# Redesigning a nanobody against HspQ

The target is the bacterial heat shock protein HspQ.

Target sequence: MDETKTKFKIGQIIKHKLFDYTGVIFDIDPVYEGTEEWYEKMAQTKPPKDSPWCHVLVGDDDKTTYVAEKNIEEVLNPKPIKHPMVEYIFEEFDGKEYQLKFKAN

Starting nanobody, numbered sequentially along the chain: QVQLQESGGGLVQAGGSLRLSCAASGSIFFISLMGWYRQAPGKQRELVAAITSRGRPFYANSVKGRFTISRDNAANTVYLQMNSLKPEDTAVYYCNVPDLGSERKSPRYWGQGTQVTVSS

Computed backbone of the complex, before any changes:
Amino acid sequence: MDETKTKFKIGQIIKHKLFDYTGVIFDIDPVYEGTEEWYEKMAQTKPPKDSPWCHVLVGDDDKTTYVAEKNIEEVLNPKPIKHPMVEYIFEEFDGKEYQLKFKAN
Amino acid sequence: QVQLQESGGGLVQAGGSLRLSCAASGSIFFISLMGWYRQAPGKQRELVAAITSRGRPFYANSVKGRFTISRDNAANTVYLQMNSLKPEDTAVYYCNVPDLGSERKSPRYWGQGTQVTVSS
Repeated sequence: MDETKTKFKIGQIIKHKLFDYTGVIFDIDPVYEGTEEWYEKMAQTKPPKDSPWCHVLVGDDDKTTYVAEKNIEEVLNPKPIKHPMVEYIFEEFDGKEYQLKFKAN
Repeated sequence: QVQLQESGGGLVQAGGSLRLSCAASGSIFFISLMGWYRQAPGKQRELVAAITSRGRPFYANSVKGRFTISRDNAANTVYLQMNSLKPEDTAVYYCNVPDLGSERKSPRYWGQGTQVTVSS
């Protein structure tokens, strides 16, 4: 069911509105799906839980992050994301975005 | 601290199968991505497979179609079903949980590894 519109999609390059990083979305939850303890400790801006949250490979890093849709924005002239997992998750960058390399059902 | 315990390795003839398991324990709040890596003697550690919390799998090209990754989120456990094993799959297999979005650089959590040996 596509009940909640998301502003972003898997493979899209984004930047955080408040912190200095870019990354690529590799999965999206329609609502917050982490624990209450993680939210209290790590989601310092207390963004809404009832809207989408994105799993992101952080560029120039080996980390992932989990970020509310409301805290990220589009990158106008995106560049390839340097992250060790990109080549395993995505096809080559096409100049605009990434496509998932493999889907299993 | 998060602790990772791999199991399921062993010696098997080419064409055989093994199932690896990795259980995560300790201070586990939310694990976005779990994975298996392997390292053969004299080679760099390489990704084998990874799986997201929603169950979306990713595979290295060398194992695609032969290996299946799965996870049980309630048990914080990831599995690797390895079919049609080849001698080149011989390696120590490591479970990995990359840190999720911490305020500071956190190390990745690695298990001690489990040996898989495939004889011809």

All structures and effects on binding described here are computed predictions, not laboratory measurements.

## Trial 1

With alanine in place of Ser102 and proline in place of Ser106, both in CDR3, the nanobody comes out behind in the prediction. The serines only graze target Met42 and Lys63, and the variant cannot be placed reliably. Proline may restrict the loop, but the two changes cannot be separated.

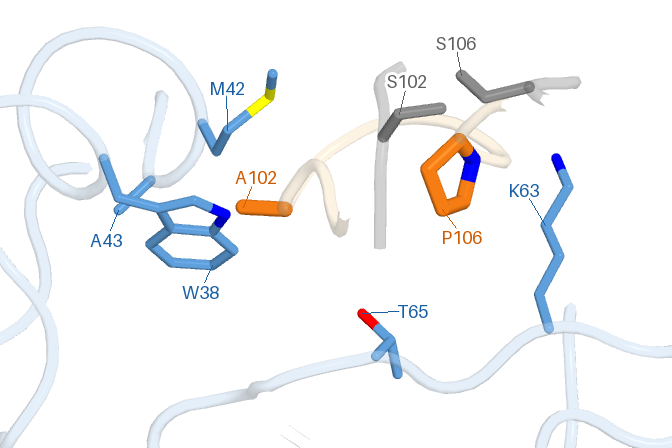
Alanine in place of Ser102 and proline in place of Ser106, overlaid on the earlier pose, with old side chains gray, new ones orange and target residues, including Met42 and Lys63, blue. Here and below, any dashes link polar atoms that lie close in one sampled model; only those that persist from model to model count as bonds in the text.

## Trial 2

Isoleucine in place of both Phe29 and Leu33 in CDR1, plus glutamate in place of Leu100 in CDR3, comes out level with the running best. Ile29 makes only glancing contact, while Ile33 settles against hydrophobic target Phe26 and Met85. Glu100 loses leucine's packing on target Trp38, so gains and losses may cancel.

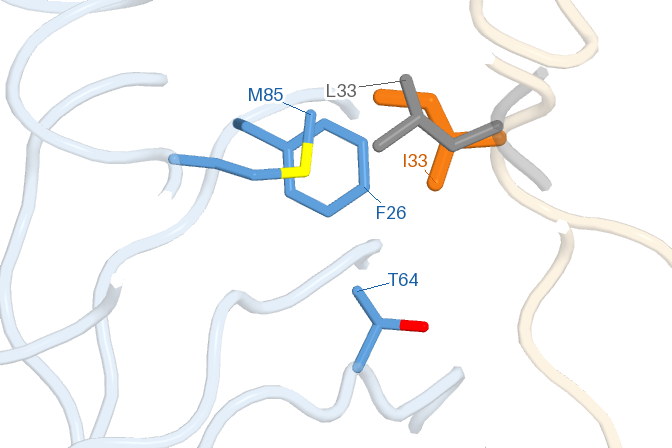
Isoleucine in place of Leu33, with target Phe26, Thr64 and Met85.

## Trial 3

Leucine in place of Gly101 in CDR3 leaves the prediction about even. Glycine skims target Met42 and Thr65; leucine, despite its bulk, merely skims Trp38 and Thr65.

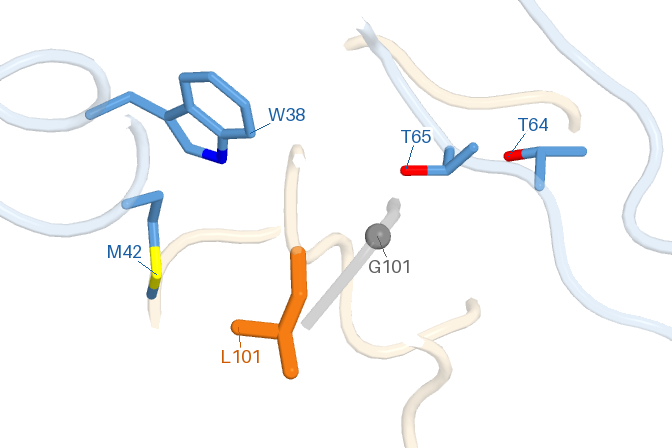
Leucine in place of Gly101, with target Trp38, Met42 and Thr65.

## Trial 4

Serine in place of Arg104 and tryptophan in place of Lys105, both in CDR3, also come out level. Position 104 has no stable contact either way. Trp105 lies against target Lys63, which the lysine only brushes, but this brings no evident benefit.

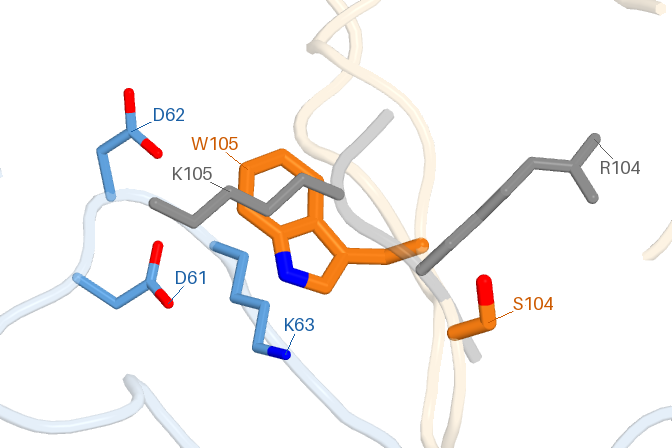
Serine in place of Arg104 and tryptophan in place of Lys105, with target Asp62 and Lys63.

## Trial 5

Tyrosine in place of Leu100 ties with the running best. Leucine rests on target Trp38 alone, whereas tyrosine also reaches Thr64, Thr65 and Tyr66, adding a hydrogen bond to Thr64 and a backbone one to Trp38. The contacts do not explain why this earns nothing.

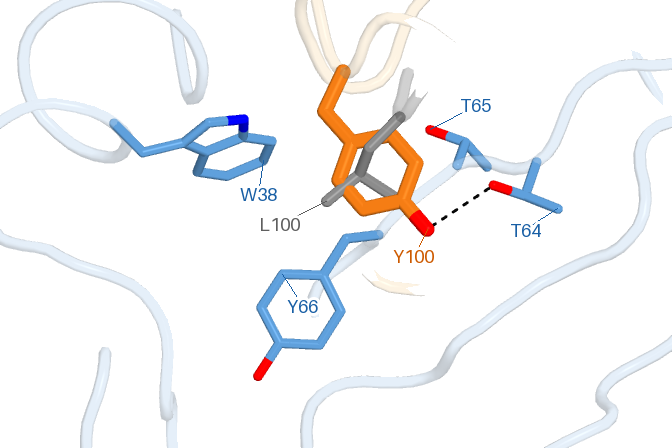
Tyrosine in place of Leu100, with target Trp38, Thr64 and Tyr66.

## Trial 6

The prediction hardly moves with glycine in place of Phe30 in CDR1, and valine in place of Asp99 and serine in place of Arg104 in CDR3. Removing the ring ends its packing on target Glu33, Gly34 and Trp38, while Val99 and Ser104 touch only lightly. Phe30 may be dispensable, or new packing of binder Glu103 on target Gln44 may compensate.

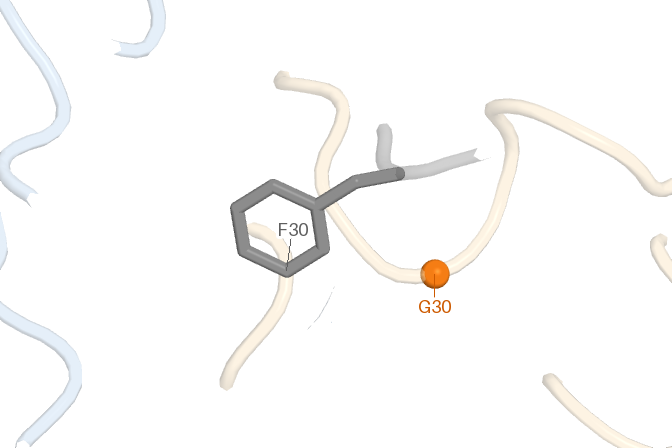
Glycine in place of Phe30, with the old binder overlaid on the new pose.

## Trial 7

Isoleucine in place of Pro98 and aspartate in place of Lys105, both in CDR3, come out ahead in the prediction, and this variant replaces the start as the running best. Asp105 forms a salt bridge with target Lys63, turning a meeting of like charges into an attraction. That is a plausible cause, but Ile98 also begins to brush target Thr64, and the pose shifts. Binder Ser32 now hydrogen-bonds to that threonine, and Ser106 to its backbone.

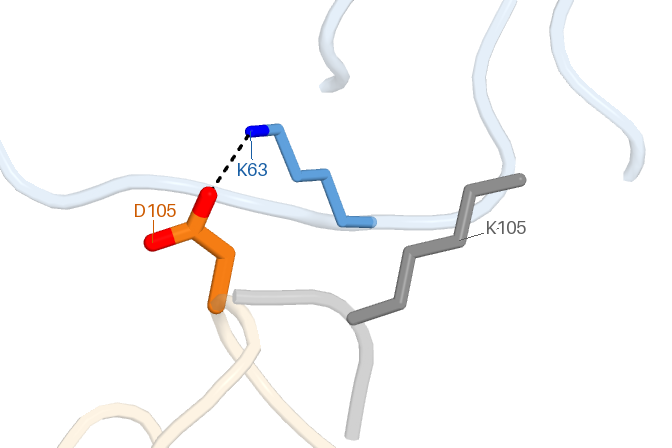
Aspartate in place of Lys105 beside target Lys63, with the old binder overlaid on the new pose.

## Trial 8

On this new background, leucine in place of Gly101 comes out level. It grazes target Trp38, as glycine does, and also Met42. Elsewhere there is an apparent trade: binder Phe29 and Glu103 gain packing, while Phe30 and Arg54 lose some and Ser32 loses its hydrogen bond.

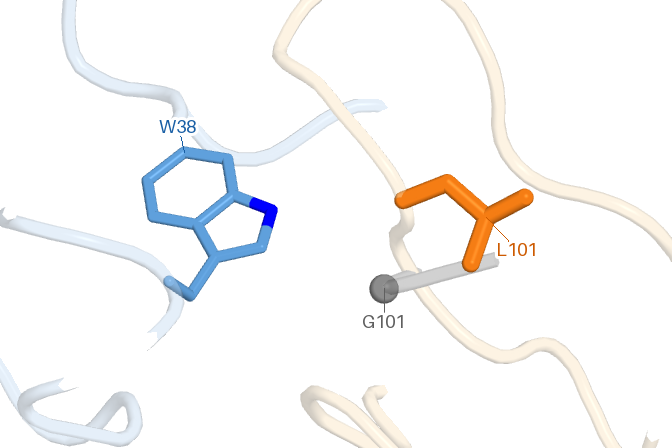
Leucine in place of Gly101, with target Trp38.

## Trial 9

Tryptophan in place of both Phe58 and Tyr59 in CDR2, with threonine in place of Ser106, falls behind in the prediction. Trp58 extends from target Ile89 to the target's Phe26, Leu100 and Phe102, and Trp59 stays on Phe102. However, Thr106 lacks serine's hydrogen bond to the target Thr64 backbone, and binder Ser32 loses its bond too. The extra hydrophobic contact may not repay those losses.

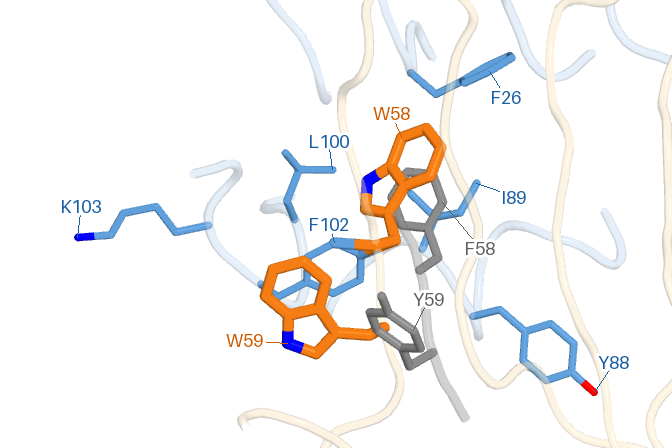
Tryptophan in place of Phe58 and Tyr59, with target Phe26, Ile89 and Phe102.

## Trial 10

With tryptophan in place of Phe30 and lysine in place of Asp105, the design comes out behind. No reliable pose emerges. Lysine presumably forfeits the salt bridge to target Lys63, and tryptophan may fit poorly where Phe30 meets target Glu33, Gly34, His55 and Tyr66. Either could be responsible.

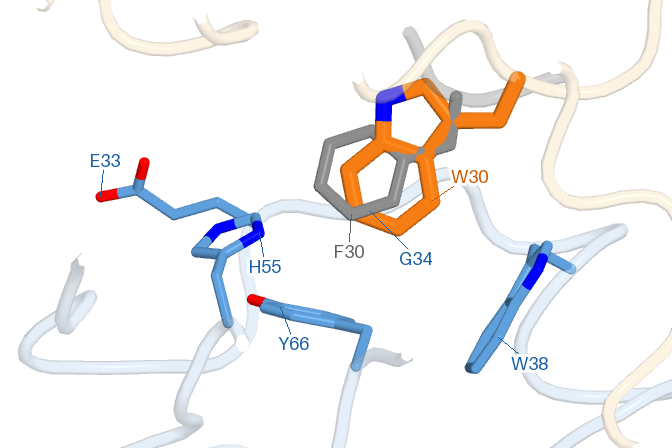
Tryptophan in place of Phe30, with target Glu33, Gly34, His55 and Tyr66.

## Trial 11

Arginine in place of Ser53 in CDR2 makes no real difference to the prediction. Serine brushes target His55, and arginine brushes Glu33 without forming the salt bridge their charges would allow.

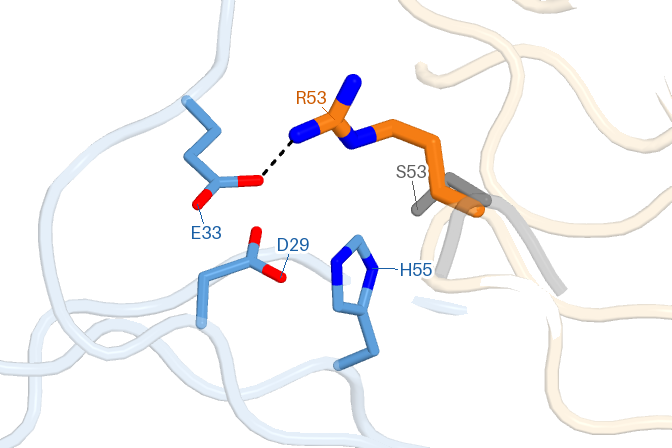
Arginine in place of Ser53, with target Asp29, Glu33 and His55.

## Trial 12

A nanobody with phenylalanine in place of Tyr59 and asparagine in place of Leu100 comes out even with the running best. Phe59 still rests on target Phe102, suggesting the hydroxyl is unnecessary. Asn100 keeps target Trp38 and adds a backbone hydrogen bond to it, but gives up Thr65 and Tyr66.

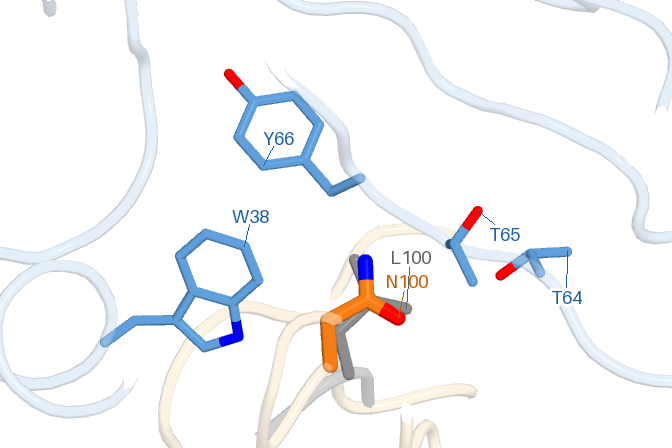
Asparagine in place of Leu100, with target Trp38, Thr65 and Tyr66.

## Trial 13

Aspartate in place of Leu33 comes out far behind in the prediction. Leucine sits against target Phe26, and the variant finds no dependable pose. This lone change probably fails because a carboxylate is costly to bury against an aromatic ring, which fits the tolerance of isoleucine here.

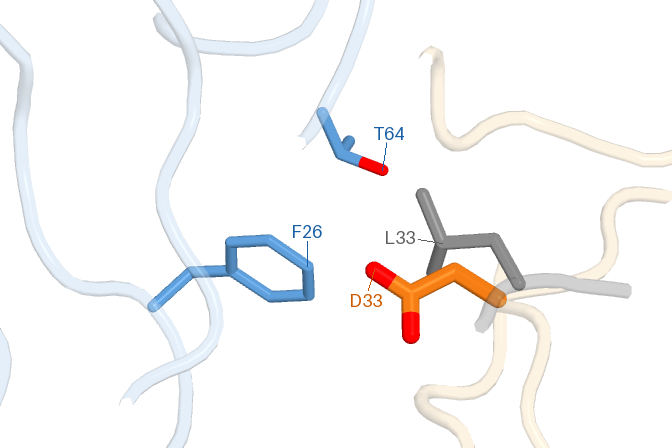
Aspartate in place of Leu33, overlaid on the earlier pose, with target Phe26 and Thr64.

## Trial 14

Lysine in place of Arg56 and tryptophan in place of Phe58 in CDR2, with tyrosine in place of Ser106, put the design far behind. The original residues supply, respectively, a salt bridge to target Asp27, packing on Ile89 and a hydrogen bond to the Thr64 backbone. Without a trustworthy pose for the variant, it is unclear which disturbance matters most.

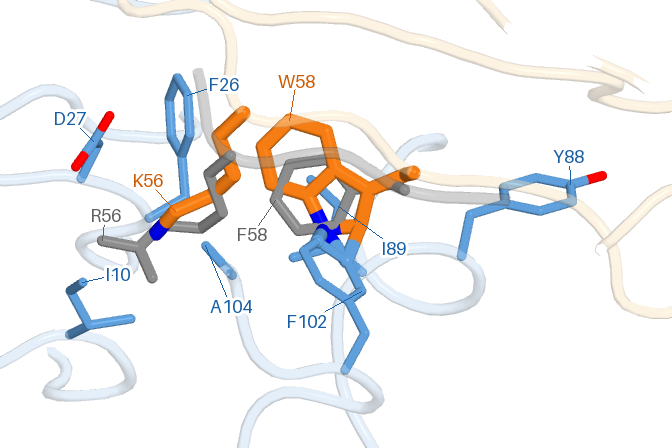
Lysine in place of Arg56 and tryptophan in place of Phe58, with target Phe26, Asp27 and Ile89.

## Trial 15

In CDR3, proline in place of Leu100 and tyrosine in place of both Arg104 and Pro107 come out far ahead in the prediction, and all three are carried forward. Pro100 retains packing on target Trp38 and Tyr66 and adds a backbone hydrogen bond to Trp38, though tyrosine and asparagine make that bond without benefit. Where Arg104 has no lasting partner, Tyr104 lies against target Phe19 and Tyr21. Binder Glu103 also gains target Phe19 and a hydrogen bond to His16, while position 107 remains unengaged. The new aromatic packing and a stiffer loop are plausible contributors, but neither is tested alone.

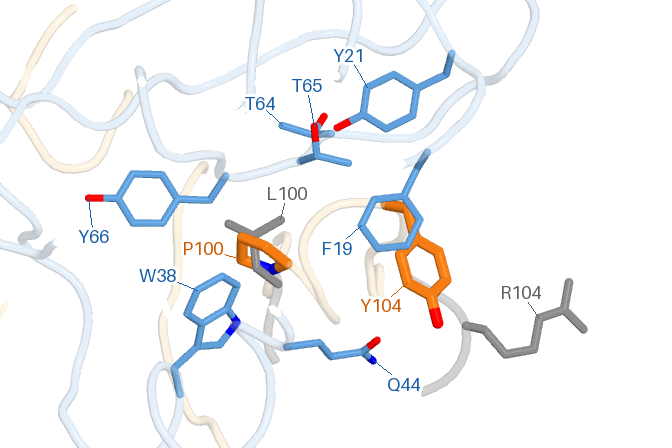
Proline in place of Leu100 and tyrosine in place of Arg104, with target Phe19, Tyr21, Trp38 and Tyr66.

## Trial 16

Leucine in place of Gly101 comes out ahead in the prediction and joins the running best. Like glycine, it only grazes target Trp38, so its own contacts do not explain the gain. Binder Leu33 gains packing on target Phe26 and Met85, while binder Tyr59 and Glu103 lose some. Since the same change is neutral on two earlier backgrounds, its benefit probably depends on the remodelled CDR3.

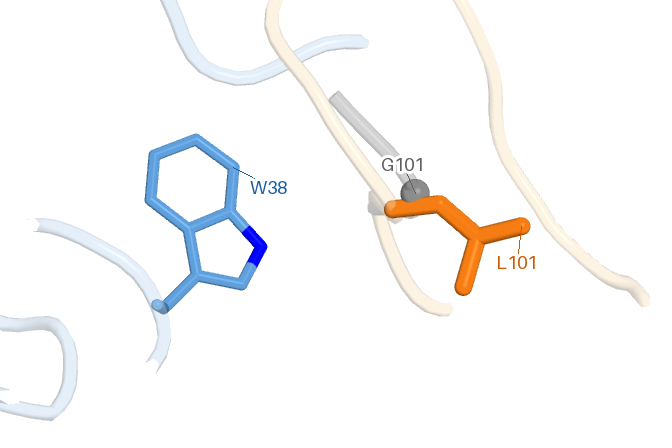
Leucine in place of Gly101, beside target Trp38.

## What HspQ wants from a binder

The best design overall comes from trial 16. It carries Ile98, Pro100, Leu101, Tyr104, Asp105 and Tyr107, all in CDR3, and comes out far ahead of the start, with a confidently predicted interface.

Final sequence: QVQLQESGGGLVQAGGSLRLSCAASGSIFFISLMGWYRQAPGKQRELVAAITSRGRPFYANSVKGRFTISRDNAANTVYLQMNSLKPEDTAVYYCNVIDPLSEYDSYRYWGQGTQVTVSS

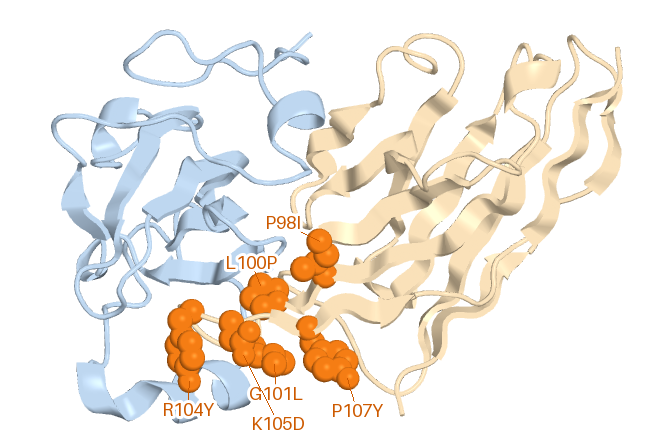
The whole final complex, with the target pale blue, the binder pale orange and side chains that differ from the start as orange spheres.

The predictions favor hydrophobic side chains against target Phe26, Met85, Tyr88 and Ile89, supplied by binder Leu33, Leu47 and Phe58. Around these they favor complementary charges: binder Arg54 and Arg56 against target Asp29 and Asp27, and binder Asp105 against target Lys63.

In CDR3, the favored combination sets Pro100 by target Trp38, Thr65 and Tyr66, and aromatic Tyr104 on target Phe19, with leucine at 101. Polar groups complete it: binder Glu103 hydrogen-bonds to target His16 and Asn71, and the small Ser106 to the target Thr64 backbone.

The clearest thing to avoid is aspartate at binder position 33. Every variant that replaces Ser106, puts tryptophan at 58 or restores Lys105 also falls behind, although always alongside other changes. Extra contacts alone, as Tyr100 shows, do not guarantee stronger predicted binding.